Scientist: The target is a Tox-PL-2 domain-containing protein from Cyanophyceae: MADQKSNEEIYKQVTKIVSGFGIFQCAECAEAVKIWLRQNRINYTHLKLTIIGRGNFILSERWDGSKNSITQNGTHYGVEVCGKVFDNLSATGLSRKDWINDFTCPSGRFNIEEIEKLEFI

The starting binder is this nanobody: DVQLVESGGGLVQAGGSLRLSCAASGFNFDDSDMYWGRQAPGKGREWVSGIILEVDFKYYASSVKGRFTISRDNAKNTLYLQMNNLKPEDTALYYCATNEFDEEILRVIYYYWGQGTQVTVSS

Structure prediction before any mutation:
């Protein structure tokens, strides 16, 4: 099968795709990344981060040093591929642990949900 | 030299429509991702819509979904934004943009912007 790409090749292309999206476009960014991954038969997990408790803002250290909300509704998305989570906030992916730990919110607590997991057989 | 020249702005009443054009030159338009952005008075810049060529994906800010349509005509090197059901909050300077992504350092190395066209929506 000549369709298997290295992790480095996958990361480069996903990085190029996410670089086309700005603030408040995490859902659209995730959809575009998933289209490319499906076209190339690459496994992924679609992650949803949601504030527990009151509030509708999430702060990101990597985005602007935790100064302004990166969401308007208390929800953020990323796509995990080959052990790294990608979103619209930075060019390079992070481990799931580092991705989650990049965020804060009023309660300091998040719900993390795998809303879609695609595994090719 | 990269040049992006927007046109089609103006004054329109709420509920009306406008079509913006962006004439592009000085780069390979057919192979470039293209975007519309806007900046309202006293606010930061906001992305409105974009086309990601690799996956044939068009996206929109949530505030304009269902009302705005991005399109491109490669034969004319022109990007369009069809804006329907305009609201006073759509009042802004609208500009088109492209970027140059360097695959060796994995970064956007340049942003190119037009000078913009003003859209004013009266109540």
């Amino acid at each position: 099968m000549a369709d298997q790409k290295s992790n480095e090749e996958i990361y480069k292309q996903v990085t190029k795709i996410v670089s086309g999206f700005g603030i408040f476009q995490c859902a659209e960014c995730a959809e575009a990344v998933k289209i490319w991954l499906r076209q190339n038969r690459i496994n992924y997990t679609h992650l949803k981060l949601t504030i527990i408790g009151r509030g509708n803002f999430i702060l990101s250290e990597r985005w602007d040093g935790s100064k302004n909300s990166i969401t308007q509704n208390g929800t953020h998305y990323g796509v995990e591929v080959c052990g790294k989570v990608f979103d619209n906030l930075s060019a390079t992916g992070l481990s799931r642990k580092d991705w989650i730990n990049d965020f804060t919110c009023p309660s300091g607590r998040f719900n993390i949900e795998e809303i879609e997991k695609l595994e090719f057989i | 030299d990269v040049q992006l020249v927007e046109s089609g702005g103006g004054l329109v009443q709420a509920g009306g429509s406008l079509r913006l054009s962006c004439a592009a030159s000085g780069f390979n338009f057919d192979d470039s991702d293209m975007y519309w952005g806007r900046q309202a008075p006293g606010k930061g810049r906001e992305w409105v819509s974009g086309i990601i060529l690799e996956v044939d994906f068009k996206y929109y800010a949530s505030s304009v979904k269902g009302r705005f349509t991005i399109s491109r005509d490669n034969a004319k090197n022109t990007l369009y934004l069809q804006m329907n059901n305009l609201k006073p909050e759509d009042t802004a300077l609208y500009y088109c943009a492209t970027n140059e992504f360097d695959e060796e350092i994995l970064r956007v190395i340049y942003y190119y912007w037009g000078q913009g066209t003003q859209v004013t929506v009266s109540s």

Where do they meet?

Colleague: On target helices and an adjoining loop. Numbering each chain sequentially, nanobody CDR2 residues V55 and F57 cover a hydrophobic patch around target A32 and I35, and CDR1's Y35 rests on target G20. In CDR3, F101 lies along target T15, K16 and S19, while E103 forms a salt bridge with that lysine. All structures and outcomes here are computed predictions, not measurements. Each mutant is made from, and compared with, the baseline, meaning the best design so far.

Scientist: What does F57M/E103M/L106I do?

Colleague: It scores far below the start. It removes the aromatic ring beside target F21 and the charge that pairs with target K16, and reshapes the leucine against target K12. No reliable complex emerges, so the three effects can't be separated.

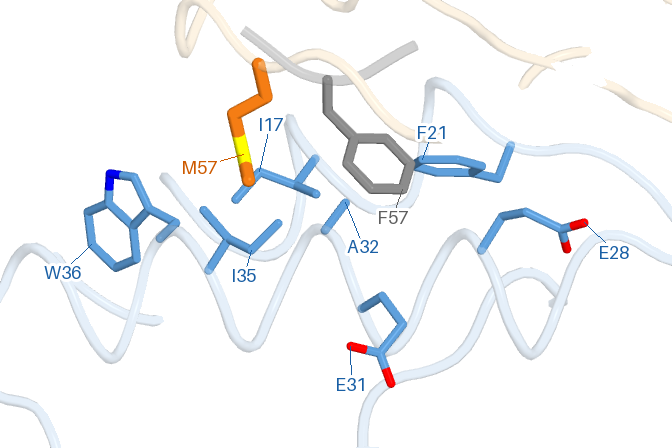
F57M near target F21, E31, A32 and I35, with the old side chain gray, the new one orange and target residues blue. Throughout, dashed lines are the polar contacts of just the one model drawn; the text follows the consensus of the predictions, so the two can differ.

Scientist: And V55W/F101Y/L106D?

Colleague: It underperforms in silico. Tryptophan may be too bulky where valine meets target A32, I35 and W36, but the binder's placement is uncertain and either accompanying mutation could contribute.

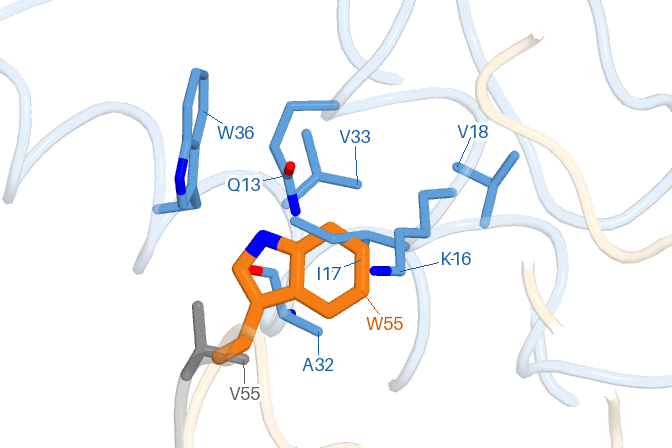
V55W laid onto the earlier pose, near target I17, A32 and W36.

Scientist: How about V55Y/L106V/V108Q?

Colleague: That is expected to be a much weaker binder. Another large ring replaces the valine, while the side chains near target K12 and S19 become shorter and more polar, respectively. Without a dependable structure, crowding remains a guess.

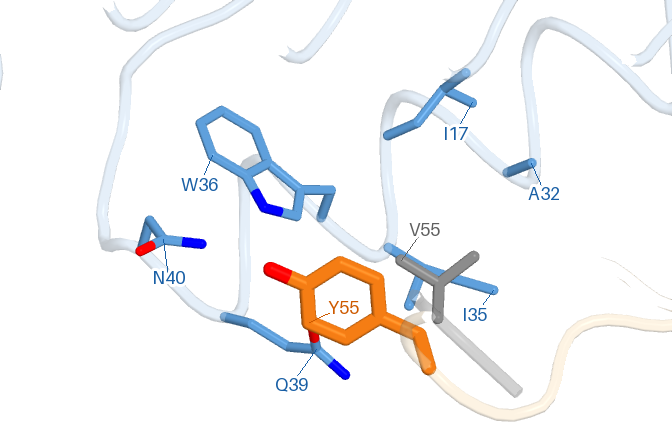
V55Y laid onto the earlier pose, near target I35, W36 and Q39.

Scientist: What happens with Y35Q/F57Y/F101Y?

Colleague: It scores above the start and becomes the baseline. Binder Q35 only grazes target G20 and Q25. Y57 still lies against target E31, A32 and I35 but leaves F21 and E28, and Y101 loses target T15. Elsewhere, binder W47 gains contact with target Q25 and V108 settles against target S19, though Y59 loses its hydrogen bond to the target G20 backbone. A smaller residue at 35 may let the surfaces settle differently, but no single mutation can take the credit.

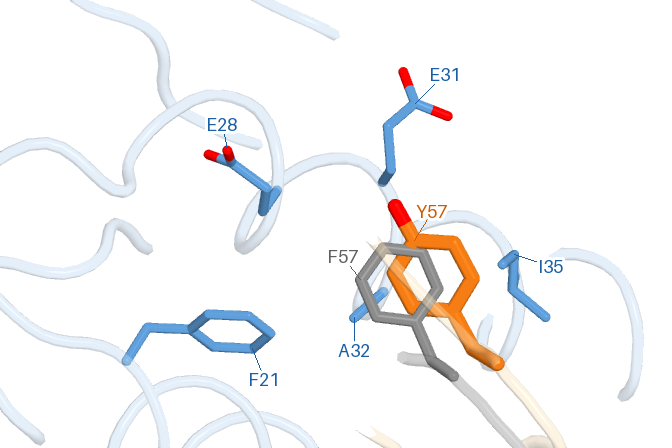
F57Y beside target F21, E28, E31, A32 and I35.

Scientist: From there, what about Y101L alone?

Colleague: It falls far below the baseline, and the complex can no longer be modelled with confidence. The tyrosine lies against target K16 and S19, so I infer that a flat ring suits this helix surface better than a branched chain.

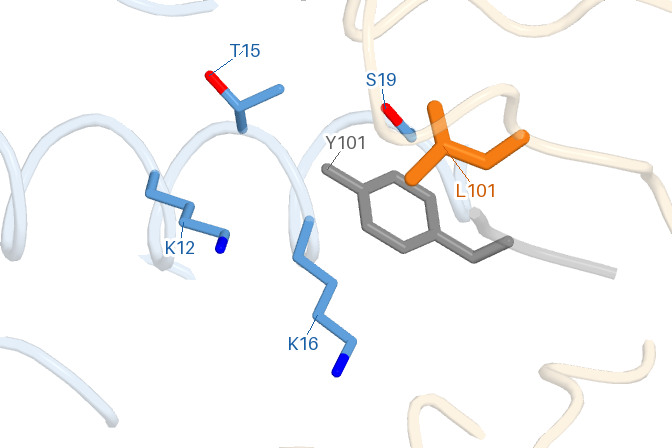
Y101L beside target K12, T15, K16 and S19.

Scientist: And in the combination Y101L/E103Q/Y111F?

Colleague: Predicted binding is again much weaker, with no trustworthy arrangement. Besides the ring at 101, the binder loses its charge opposite target K16. Y111 has no steady contact to lose. Since Y101L is so costly alone, this says little about the other two.

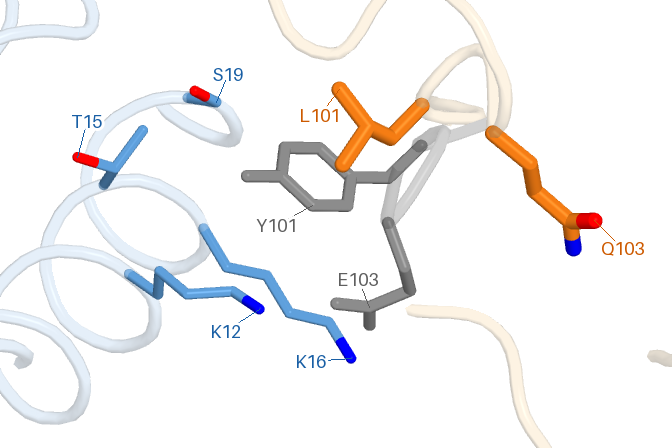
Y101L/E103Q laid onto the earlier pose, near target K12, T15, K16 and S19.

Scientist: How does Y57I fare?

Colleague: It scores below the baseline. Isoleucine touches target A32 and I35 but not E31, and the binder shifts, with V55 leaving target I35 and Y101 leaving target K16. Hydrophobicity alone seems unable to replace tyrosine's reach and shape.

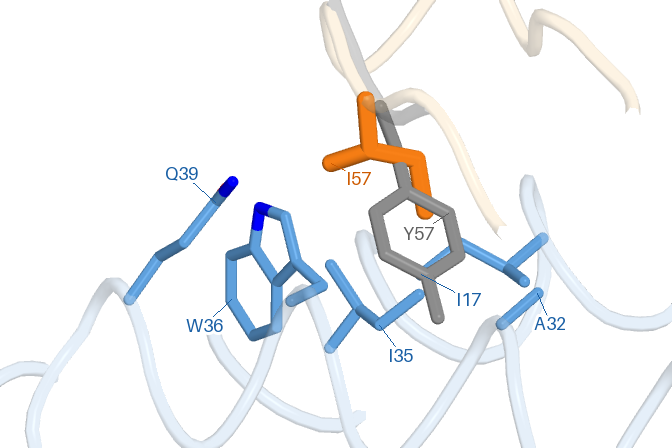
Y57I near target A32, I35 and W36, with the old binder laid onto the new pose.

Scientist: What about Q35Y/V55I/Y57F?

Colleague: It underperforms badly in silico. It restores the starting residues at 35 and 57 and enlarges the valine beside target I35 and W36. Undoing part of the earlier gain may be the cause, but the modelled geometry is too uncertain to tell.

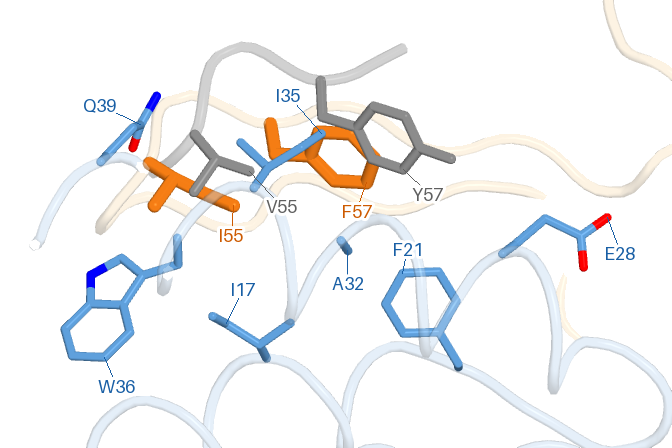
Y57F/V55I beside target F21, A32, I35 and W36.

Scientist: And Y57K?

Colleague: A far weaker binder is expected. Target E28 and E31 are nearby, so a positive charge looks plausible, yet no convincing complex forms in the prediction. Flexible lysine probably can't replace the ring's packing across target E31, A32 and I35.

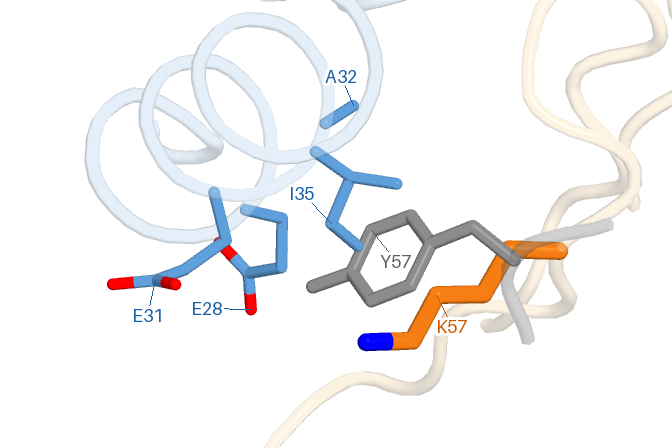
Y57K beside target E28, E31, A32 and I35.

Scientist: What does the reversion Y101F do?

Colleague: It outperforms the baseline in silico and is carried forward. Phenylalanine keeps target K16 and S19 and regains T15, while binder E103 loses its packing against K16 but retains the salt bridge. The ring apparently fits better without the hydroxyl, which suggests the earlier gain comes from Y35Q, F57Y or both.

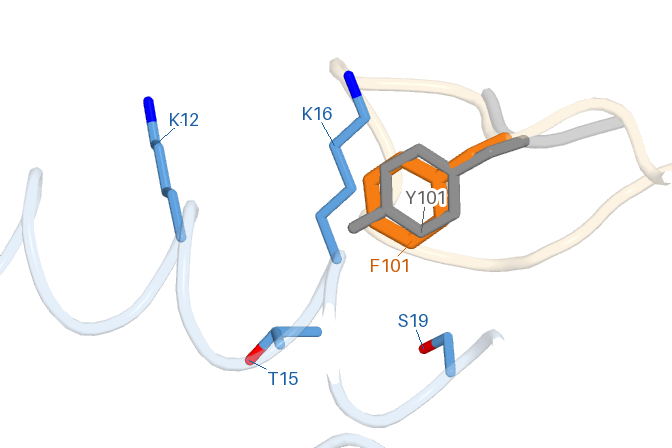
Y101F beside target K12, T15, K16 and S19.

Scientist: What about V55I by itself?

Colleague: It is expected to be a stronger binder and becomes the baseline. Isoleucine keeps target I35 and W36 and adds A32 and Q39, although binder E54 loses contact with W36. One extra carbon seems to fill the patch more fully. This same mutation appears in Q35Y/V55I/Y57F, so a losing combination doesn't condemn each of its members.

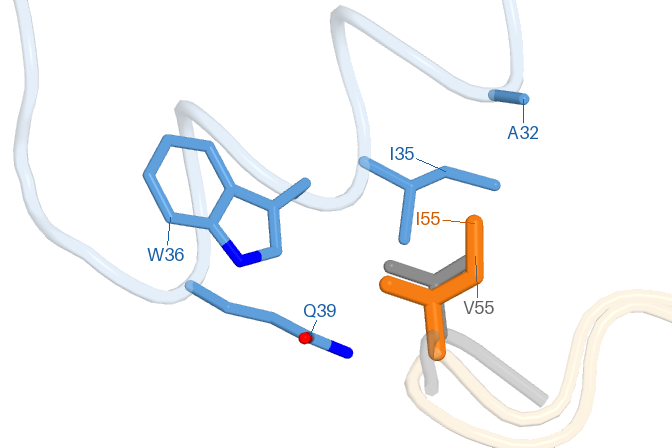
V55I beside target A32, I35, W36 and Q39.

Scientist: How does Y59H/E103D/L106I compare?

Colleague: It scores far lower. Histidine keeps tyrosine's partners, target F21 and E28, and I106 touches target T15 as well as K12. But the shorter D103 rests against target K12 and gives up the K16 salt bridge, and binder Y57 loses target E31. The broken ion pair is a plausible cause, though it isn't isolated.

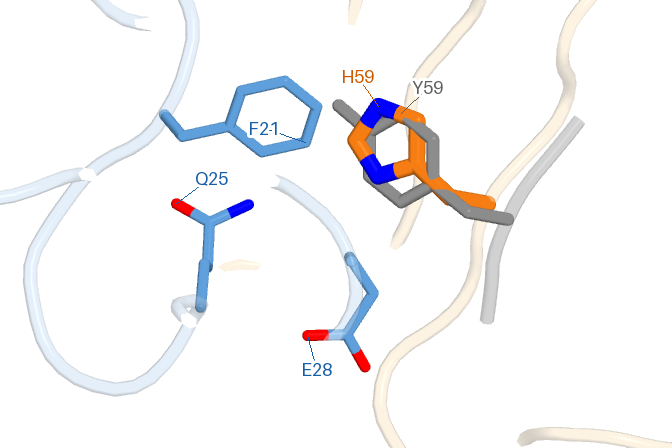
Y59H beside target F21, Q25 and E28.

Scientist: And D33A/E54D/V108P?

Colleague: The prediction is for weaker binding. Binder position 33 makes no steady contact either way, and proline meets target S19 as valine does. Shortening E54 removes its hydrogen bond to target Q13. That may outweigh the gains, including a hydrogen bond from binder N99 to the target S19 backbone, though the other mutations could also matter.

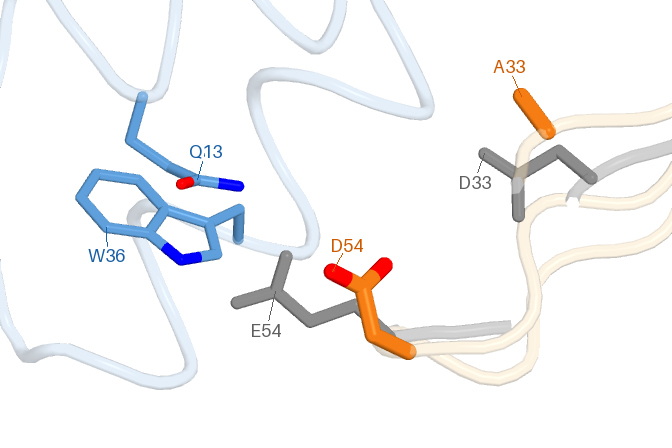
E54D/D33A shown with target Q13 and W36.

Scientist: What happens with Q35L?

Colleague: It underperforms in silico. In this baseline, binder Q35 donates a hydrogen bond to the backbone of target G20. Leucine's side chain has no donor and makes no steady contact, so the amide appears to be what suits this loop.

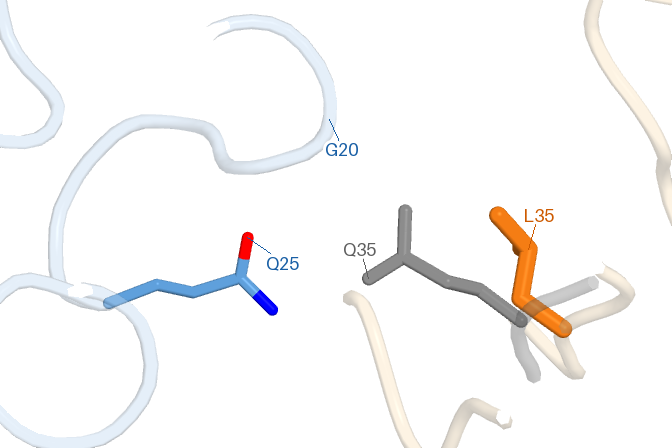
Q35L beside target G20 and Q25.

Scientist: And I55M?

Colleague: It scores far below the baseline. Methionine still meets target A32, I35 and W36, trading Q39 for I17, while binder Y57 loses target E31. A longer, more flexible chain may disturb the neighboring ring, but these contacts don't fully explain so large a drop.

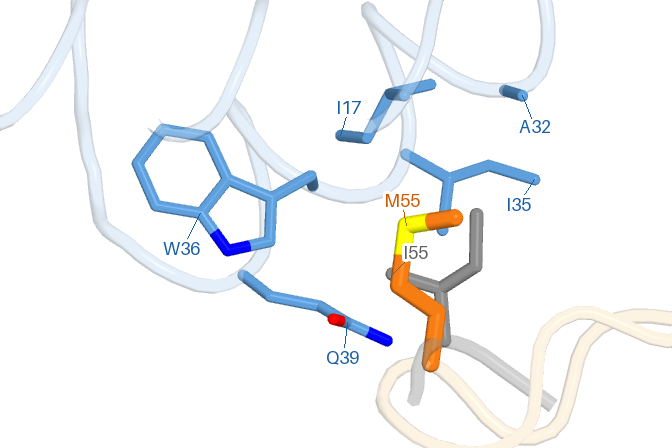
I55M beside target I17, A32, I35, W36 and Q39.

Scientist: Which design comes out best overall?

Colleague: Y35Q/V55I/F57Y, which scores far above the start and has a confidently predicted interface: DVQLVESGGGLVQAGGSLRLSCAASGFNFDDSDMQWGRQAPGKGREWVSGIILEIDYKYYASSVKGRFTISRDNAKNTLYLQMNNLKPEDTALYYCATNEFDEEILRVIYYYWGQGTQVTVSS

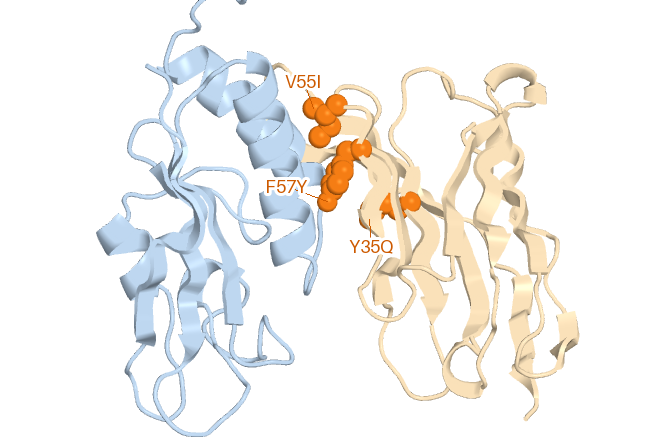
The final complex, with the target pale blue, the binder pale orange and side chains that differ from the start as orange spheres.

Scientist: So what does this target want from a binder?

Colleague: The predictions favor a compact, branched hydrophobe at binder position 55, with isoleucine covering target A32, I35, W36 and Q39. Next to it they favor a ring at 57, here tyrosine, across target E31, A32 and I35. At 101, phenylalanine suits target T15, K16 and S19 better than tyrosine does.

Around that packing, they favor polar side chains long enough to reach their partners: binder Q35 to the target G20 backbone, E54 to target Q13, and E103 to target K16, although the evidence for the two glutamates comes only from combined mutations. They disfavor leucine at 35 or 101, isoleucine or lysine at 57, and methionine, and possibly large aromatics, at 55.